# Fitting a minibinder to a Gcp-like domain

This site poses a mixed chemical problem: strand edges need backbone hydrogen bonds, nonpolar helix faces need covering, and charged side chains border both. The target is a Gcp-like domain-containing protein from Actinomycetes, and the 93-residue minibinder meets it with two strands, an acidic loop and two helices. All structures and outcomes here are computed predictions, plausible but unconfirmed by experiment.

Target sequence: MHLSPAADADSRPAVATLAARVKVDARAHAEVLTPQILECLTEAGVRRDELDALVVGIGPGPFTGLRVGMATAAAFGDALGLPVHGVCSLDAIAVDAASEQRDVGELLVVTDARRREVYWARYLHGVRTAGPEVCKPGDVPLGEAVAIAGSAAHVDFFDLPVLPSESPSPAGLVTVAAAELLAGTAPEALVPLYLRRPDAVENSFRTLDRTGA

Starting binder: EEEEEEEEELTFDTTLDRSGNRLIAIFRVTADDEEDDDDDDELEELFEPMLEKINELARKADFDSDEGFELFVREFQEAFRQFREALRRFRRR

Modelled complex:
């Protein structure tokens, strides 16, 4: 039995945005997400019972934003009886970059991990070949990378041609999730992708679940 | 005069996409210049009550009616408002 990666660029379904709402909020008013989805449904003429799935980024990335996005997706998924597919943020950036420049060889993706570090991963033909991990830029194993995408300030640490994808897009997130969406595969539990201090967070969350059952 | 220089700016993106014949909702929240990773354990403790409240609301909601869904939406927004206030107090410490 030979399994092919579903992220092959030639097999990805077309993704079209029907409605979107974006709000920049310096006071972290997370309550805006709920009106946003209602406005999107109304604009597109889509009833909530016509939704098939939810997609959300699971990191790596900023703690507060990840938890707000994931909590919202989990609550709406539970409320609507919908699967929720979590997607690695670096994977979505890689997919967006590949859609801009086909036939790029190995791609390095980096984003800000604070403390003068980067989250990084490498990709070949849309398939992750290394990472995701966190380290200082000088310690990133470049492999055969010939291009880089990701956070504008952090791609500058590397002497590689820069592709224009800087952050994960909604279409990129859906594209990464496409294999599970196409197959109707039940998504795994929605857990943040913590690359720094994973044992502390994972132990408190998973140990209670195992013992409290 | 306000002192908001150190508060995290968040971008809230809700998108409805079509992929093939499927309708997909995407929730994405991103931040610029995140600087609070040393507090992850304490932040996790702030999130737990909010997650429990949200899960309780989802189990109780009547999603087959517009009125039931609107009630869920209002209670969900209130839970996030309360969490936001707790987060502000934590970050002013």
């Amino acid at each position: 039995m030979h399994l092919s990666p579903a992220a092959d660029a030639d097999s990805r379904p077309a993704v079209a945005t029907l409605a979107a709402r974006v709000k920049v909020d310096a006071r972290a008013h997370a309550e805006v997400l709920t009106p946003q989805i209602l406005e999107c449904l109304t604009e597109a003429g889509v009833r909530r019972d016509e939704l098939d799935a939810l997609v959300v980024g699971i990191g790596p990335g900023p703690f507060t934003g990840l938890r707000v996005g994931m909590a919202t997706a989990a609550a709406f998924g539970d409320a609507l009886g919908l699967p929720v597919h979590g997607v690695c943020s670096l994977d979505a950036i890689a997919v967006d970059a590949a859609s801009e420049q086909r036939d790029v060889g190995e791609l390095l993706v980096v984003t800000d991990a604070r403390r003068r570090e980067v989250y990084w991963a490498r990709y070949l033909h849309g398939v992750r070949t290394a990472g995701p991990e966190v380290c200082k830029p000088g310690d990133v194993p470049l492999g055969e990378a010939v291009a880089i995408a990701g956070s504008a300030a952090h791609v500058d640490f590397f002497d590689l041609p820069v592709l224009p994808s800087e952050s994960p897009s909604p279409a990129g997130l859906v594209t990464v999730a496409a294999a599970e969406l196409l197959a109707g595969t039940a998504p795994e539990a929605l857990v943040p992708l913590y690359l720094r201090r994973p044992d502390a967070v994972e132990n408190s969350f998973r140990t209670l679940d195992r013992t409290g059952a | 005069e306000e002192e908001e220089e150190e508060e995290e700016e968040l971008t809230f993106d809700t998108t409805l996409d079509r992929s093939g014949n499927r309708l997909i909702a995407i929730f994405r929240v991103t931040a610029d210049d995140e600087e609070d990773d040393d507090d992850d354990d304490e932040l996790e403790e702030l999130f737990e009550p909010m997650l429990e409240k949200i899960n309780e609301l989802a189990r109780k909601a009547d999603f087959d009616s517009d009125e039931g869904f609107e009630l869920f939406v209002r209670e969900f927004q209130e839970a996030f408002r309360q969490f936001r206030e707790a987060l502000r107090r934590f970050r002013r410490r």

## The acidic loop and helical face

Round 1 makes p.Asp38Arg, which scores about level with the parent sequence and is not kept. Binder Asp38 forms a salt bridge with target Arg115, whereas arginine only grazes it. That ion pair apparently contributes little.

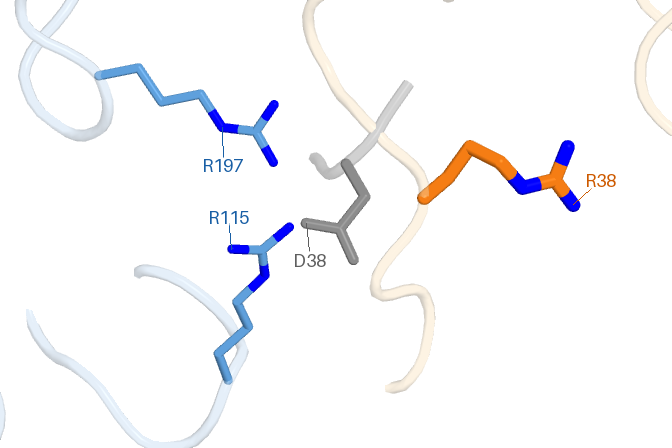
The binder's p.Asp38Arg is shown with the old side chain gray, the new one orange, and target Arg115 and Arg197 blue. The close-ups each come from a single predicted structure, whose polar contacts are dashed; some don't hold up in repeat predictions, and the text doesn't count them.

In round 2, p.Leu43Glu + p.Phe76Asn is predicted to bind worse and is dropped. In the parent sequence, binder Leu43 rests on target Phe63, and binder Phe76 covers target Thr34, Thr72 and Ala75. The variant cannot be placed reliably, so its contacts are unknown. Polar groups probably suit these largely nonpolar surfaces poorly, but neither replacement can be blamed alone.

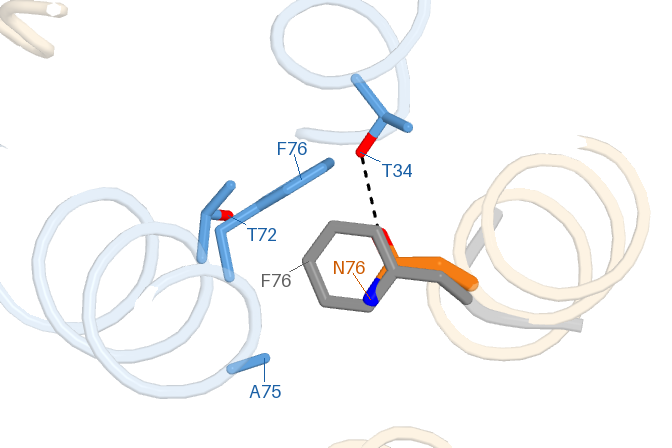
Binder replacement p.Phe76Asn appears beside target Thr34, Thr72, Ala75 and Phe76.

## The second strand and the interface rim

Round 3, p.Ile24Leu, comes out behind in the prediction, so isoleucine stays. Both side chains touch target Ala53 and Leu181, but leucine trades target Val55 for Val174. Isoleucine's β-branched shape may fit this strand position better, and contacts gained elsewhere do not compensate.

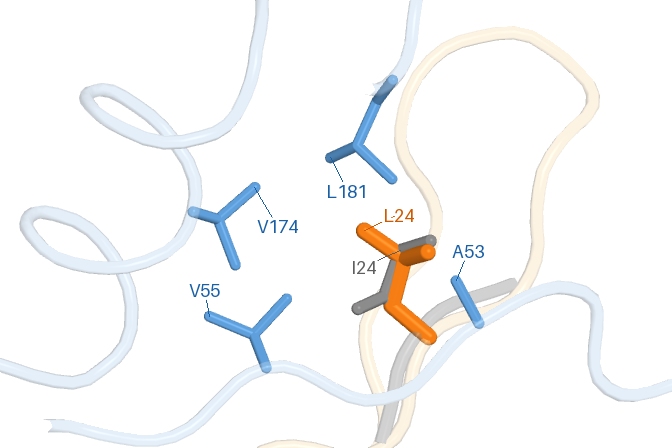
Target Ala53, Val55, Val174 and Leu181 surround the binder's p.Ile24Leu.

Round 4 introduces p.Phe63Thr, and the predicted effect is strongly positive, making this the parent sequence. In the loop between the binder's helices, phenylalanine touches target Ala79 while its backbone bonds to target Arg48. Threonine keeps both interactions, adds a hydrogen bond to the backbone of target Ala79 and reaches target Leu80. A small hydroxyl-bearing residue likely suits this helix end, where backbone carbonyls often lack partners.

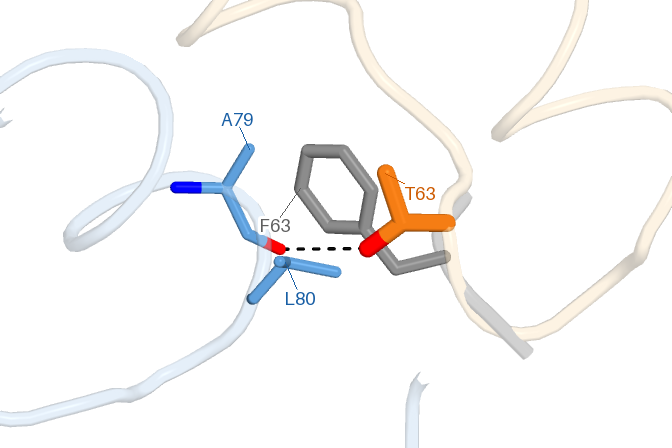
The binder's p.Phe63Thr is drawn with target Ala79 and Leu80.

With p.Asp41Pro + p.Arg88Glu, round 5 leaves the prediction essentially unchanged, and neither is retained. Binder position 41 has no consistent target partner as either residue. Binder Arg88 has none either, and Glu88 merely brushes target Arg27, so the complementary charge yields no salt bridge.

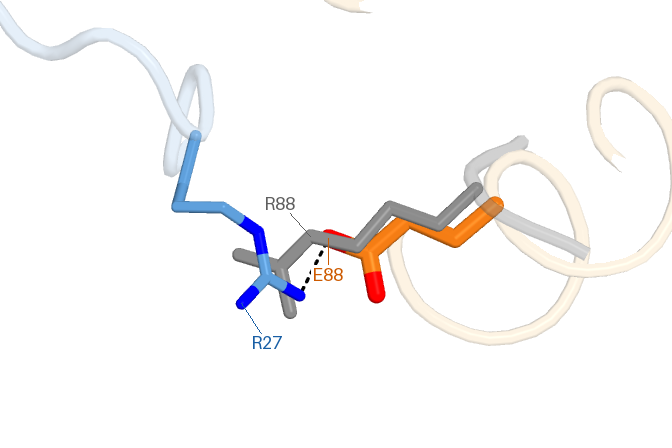
The binder's p.Arg88Glu is shown near target Arg27, with the old binder superposed on the new pose.

## The strands and the adjoining loop

Round 6, p.Asp17Phe + p.Phe27Leu, gives a better predicted binder, and both carry forward. On the first strand, Phe17 gives up aspartate's hydrogen bond to target Thr17 and lies against target Val15 and Val174. On the second, Leu27 exchanges the ring's contacts with target Leu54, Thr72 and Phe76 for Leu33 and Ile37, and extends backbone pairing to target Gly57. Either nonpolar coverage or easier strand pairing could explain the gain.

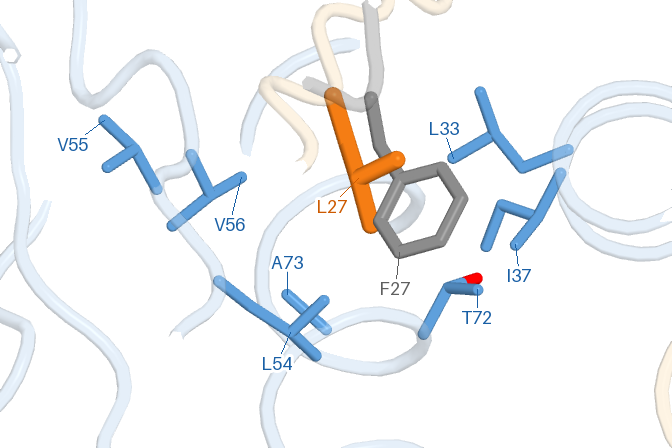
Binder replacement p.Phe27Leu sits among target Leu33, Ile37, Leu54, Val55, Thr72 and Ala73.

Round 7 combines p.Phe12Tyr + p.Thr15Ser + p.Asp37Glu and scores alongside the parent sequence, which stands. Binder Tyr12 preserves the ring's contacts with target Asp25, Val32 and Leu33 and adds a hydrogen bond to the backbone of target His29. Binder positions 15 and 37 only skim the target before and after. The extra hydrogen bond brings no net benefit in this combination.

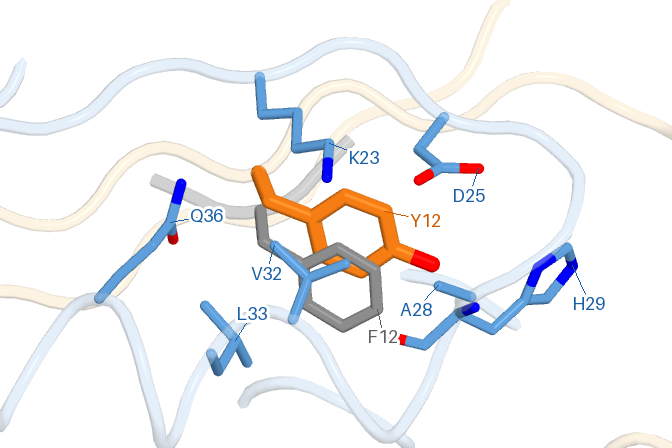
The binder's p.Phe12Tyr is shown with target Lys23, Asp25, His29, Val32, Leu33 and Gln36.

The predicted effect of p.Asp39Val + p.Glu48Asp in round 8 is neutral, and the pair is set aside. Binder Val39 finds target Phe63, where aspartate had no stable partner, while binder position 48 remains disengaged. The new nonpolar contact may simply be too modest to matter.

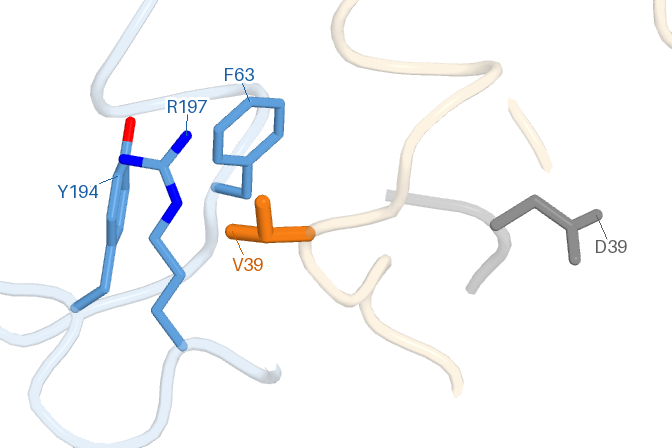
Target Phe63, Tyr194 and Arg197 accompany p.Asp39Val, with the old binder overlaid on the new pose.

In round 9, p.Leu23Val + p.Ala25Leu + p.Asp39Val scores above the parent sequence and replaces it. Binder Val23 keeps target Leu51 but loses Val46 and Glu50. Binder Ala25 offered only backbone pairing, which Leu25 preserves while reaching target Ile37 and Leu54. Binder Val39 now meets target Phe63, Tyr194 and Arg197. Since Val39 also belonged to the preceding neutral pair, filling space at position 25 is an attractive explanation, though it is never tested alone.

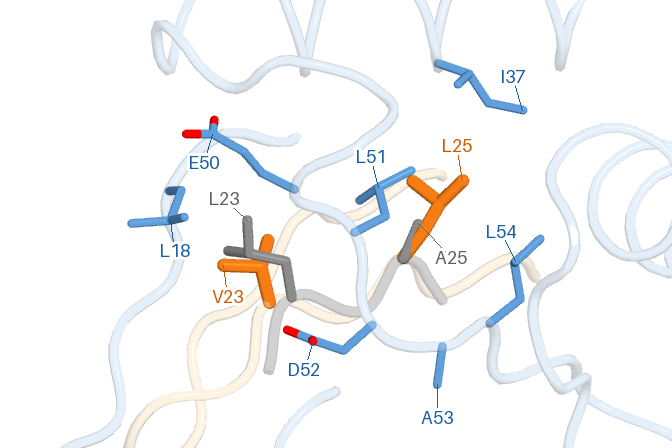
The binder's p.Leu23Val + p.Ala25Leu is drawn with target Leu18, Ile37, Glu50, Leu51 and Leu54.

## The strands and the second helix

Round 10 tries p.Leu10Phe + p.Gln77Phe, which comes out even in the prediction and is not adopted. Binder Phe10 keeps the backbone bond to target Asp25 and adds contact with Val68, while binder position 77 moves from target Thr34 to Ala30 and Leu33. Contacts lost at binder Phe12 and Leu16 may offset these additions.

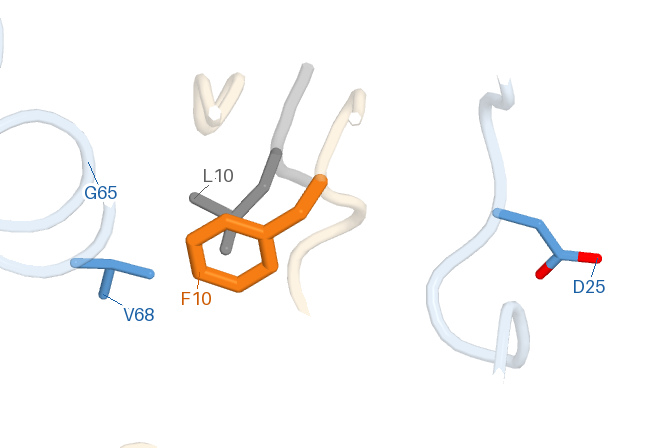
Binder replacement p.Leu10Phe appears with target Asp25, Gly65 and Val68.

Round 11, p.Glu9Val, is predicted to bind about as well as the parent sequence, so glutamate remains. Glutamate lies against target Val24 and Ala26, and valine against Ala26 alone. The Val24 contact seems dispensable.

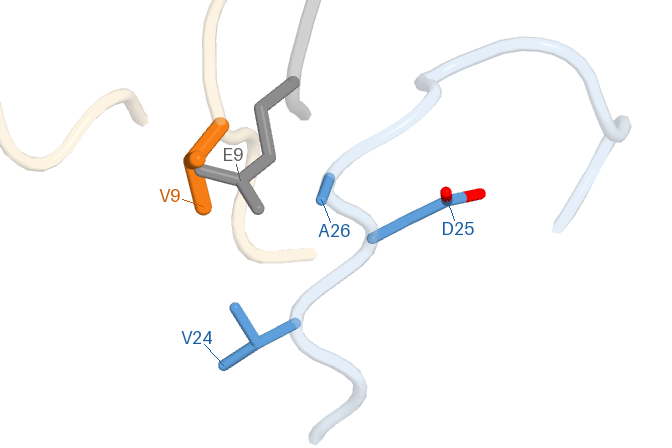
Target Val24, Asp25 and Ala26 are drawn beside p.Glu9Val, with the old binder aligned to the new pose.

For p.Val23Met in round 12, the prediction hardly moves, and valine stays. Methionine retains target Leu51 and the bonds to Asp52, and also reaches target Leu18, Val46 and Glu50. Perhaps the shared backbone pairing matters more here than side-chain reach.

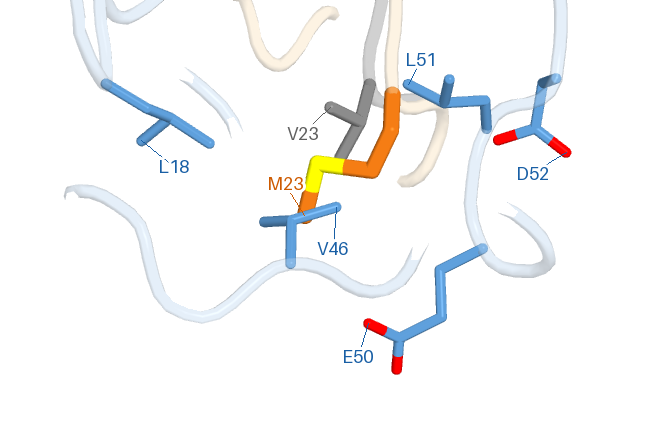
The binder's p.Val23Met is shown among target Leu18, Val46, Glu50, Leu51 and Asp52.

Round 13 makes p.Arg81Thr, with no appreciable predicted effect, and the parent sequence holds. On the binder's second helix, arginine makes only glancing contact with target His29, and threonine makes no lasting contact. There is apparently little to lose.

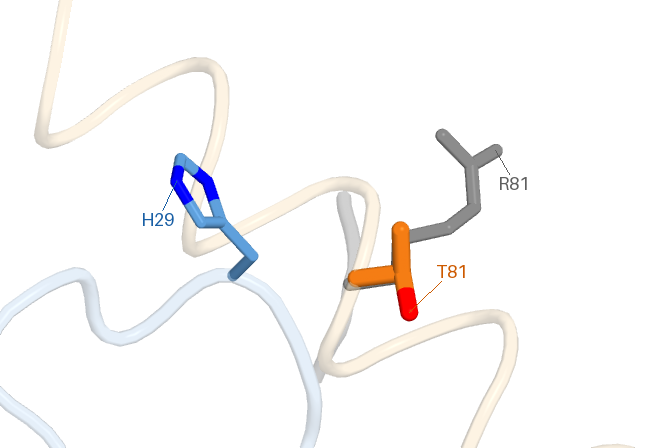
Binder replacement p.Arg81Thr is drawn with target His29.

## Along the first strand

In round 14, p.Phe12Tyr + p.Ser19Val comes out ahead in the prediction and becomes the parent sequence. Binder Tyr12 keeps target Val32 and Leu33 and adds Asp25. Binder Ser19 scarcely reached target Ala14 and Val15, whereas Val19 settles against target Val15, Ala178 and Leu182. A strand-favoring, nonpolar residue on that patch is the likelier contributor, given tyrosine's appearance in neutral round 7, but the two are not separated.

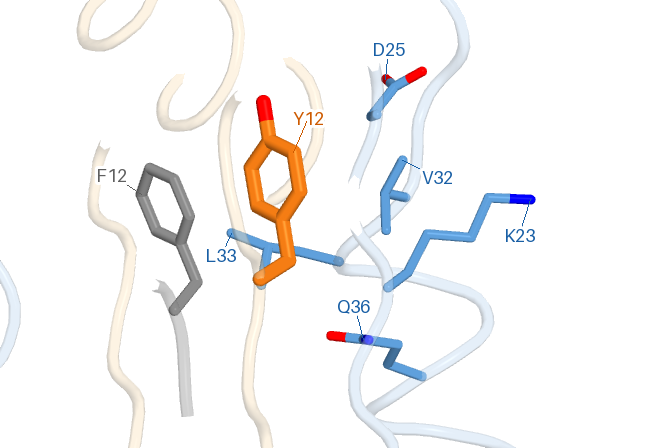
Target Lys23, Asp25, Val32, Leu33 and Gln36 frame p.Phe12Tyr, with the old binder superposed on the new pose.

Round 15, p.Leu16Gly + p.Glu34Asp, yields a poorer predicted binder and is discarded. Binder Gly16 still pairs with the backbone of target Leu18 and Ala19, but loses leucine's contacts with Cys40 and Leu41 and probably loosens the strand. Binder Asp34 gives up glutamate's hydrogen bond to target Gly65 and engages target Arg114, close to the like charge of target Asp112. Lost packing and repulsion could both contribute.

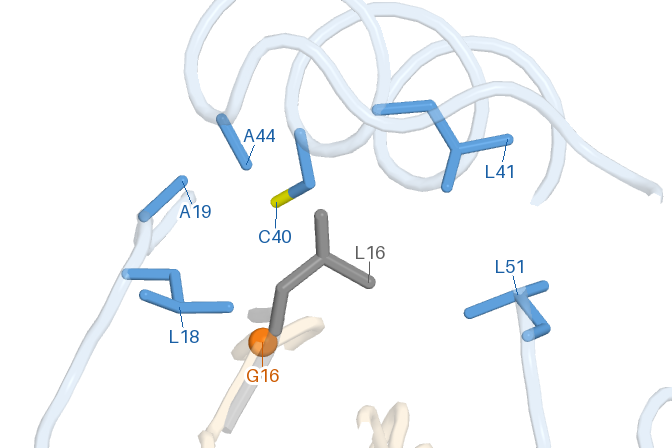
The binder's p.Leu16Gly is shown with target Leu18, Ala19, Cys40, Leu41, Ala44 and Leu51.

## The whole interface

The best design is that of round 14, predicted to bind far better than the start. It carries p.Phe12Tyr + p.Asp17Phe + p.Ser19Val + p.Leu23Val + p.Ala25Leu + p.Phe27Leu + p.Asp39Val + p.Phe63Thr.

Final binder: EEEEEEEEELTYDTTLFRVGNRVILILRVTADDEEDDDVDDELEELFEPMLEKINELARKADTDSDEGFELFVREFQEAFRQFREALRRFRRR

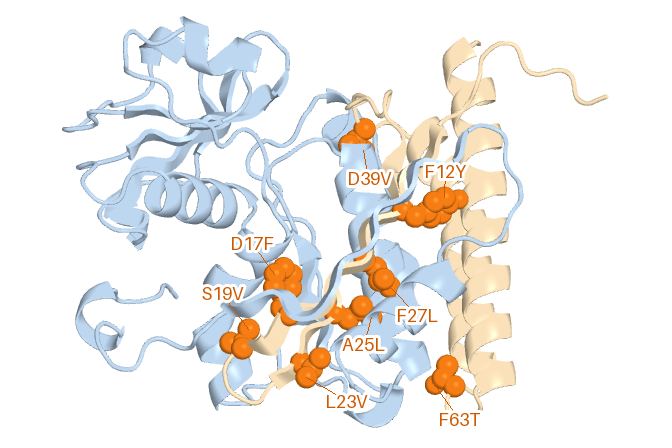
The final complex shows the target in pale blue and the binder in pale orange, with side chains that differ from the start as orange spheres.

The predictions favor two binder strands that pair with the target backbone, one along target Ala16 to Asp25 and the other along Asp52 to Val55. Nonpolar side chains suit these strands: binder Leu16, Phe17, Val19, Leu25 and Leu27, all supported only by combined replacements, and Ile24, preferred directly over leucine. Binder position 12 accepts either aromatic residue tried, and position 23 accepts valine or methionine.

Between the helices, the clearest predicted preference is for binder Thr63, small and able to hydrogen-bond to the backbone of target Ala79. On the helical face, the predictions favor keeping binder Leu43 and Phe76 nonpolar, while binder Glu44 and Asp66 form modelled salt bridges to target Arg67 and Arg48 whose importance is untested.

The predictions disfavor making binder positions 43 and 76 polar together, or removing the side chain at 16 while shortening the acid at 34. Charge changes at peripheral binder positions 9, 38, 81 and 88 offer little predicted return.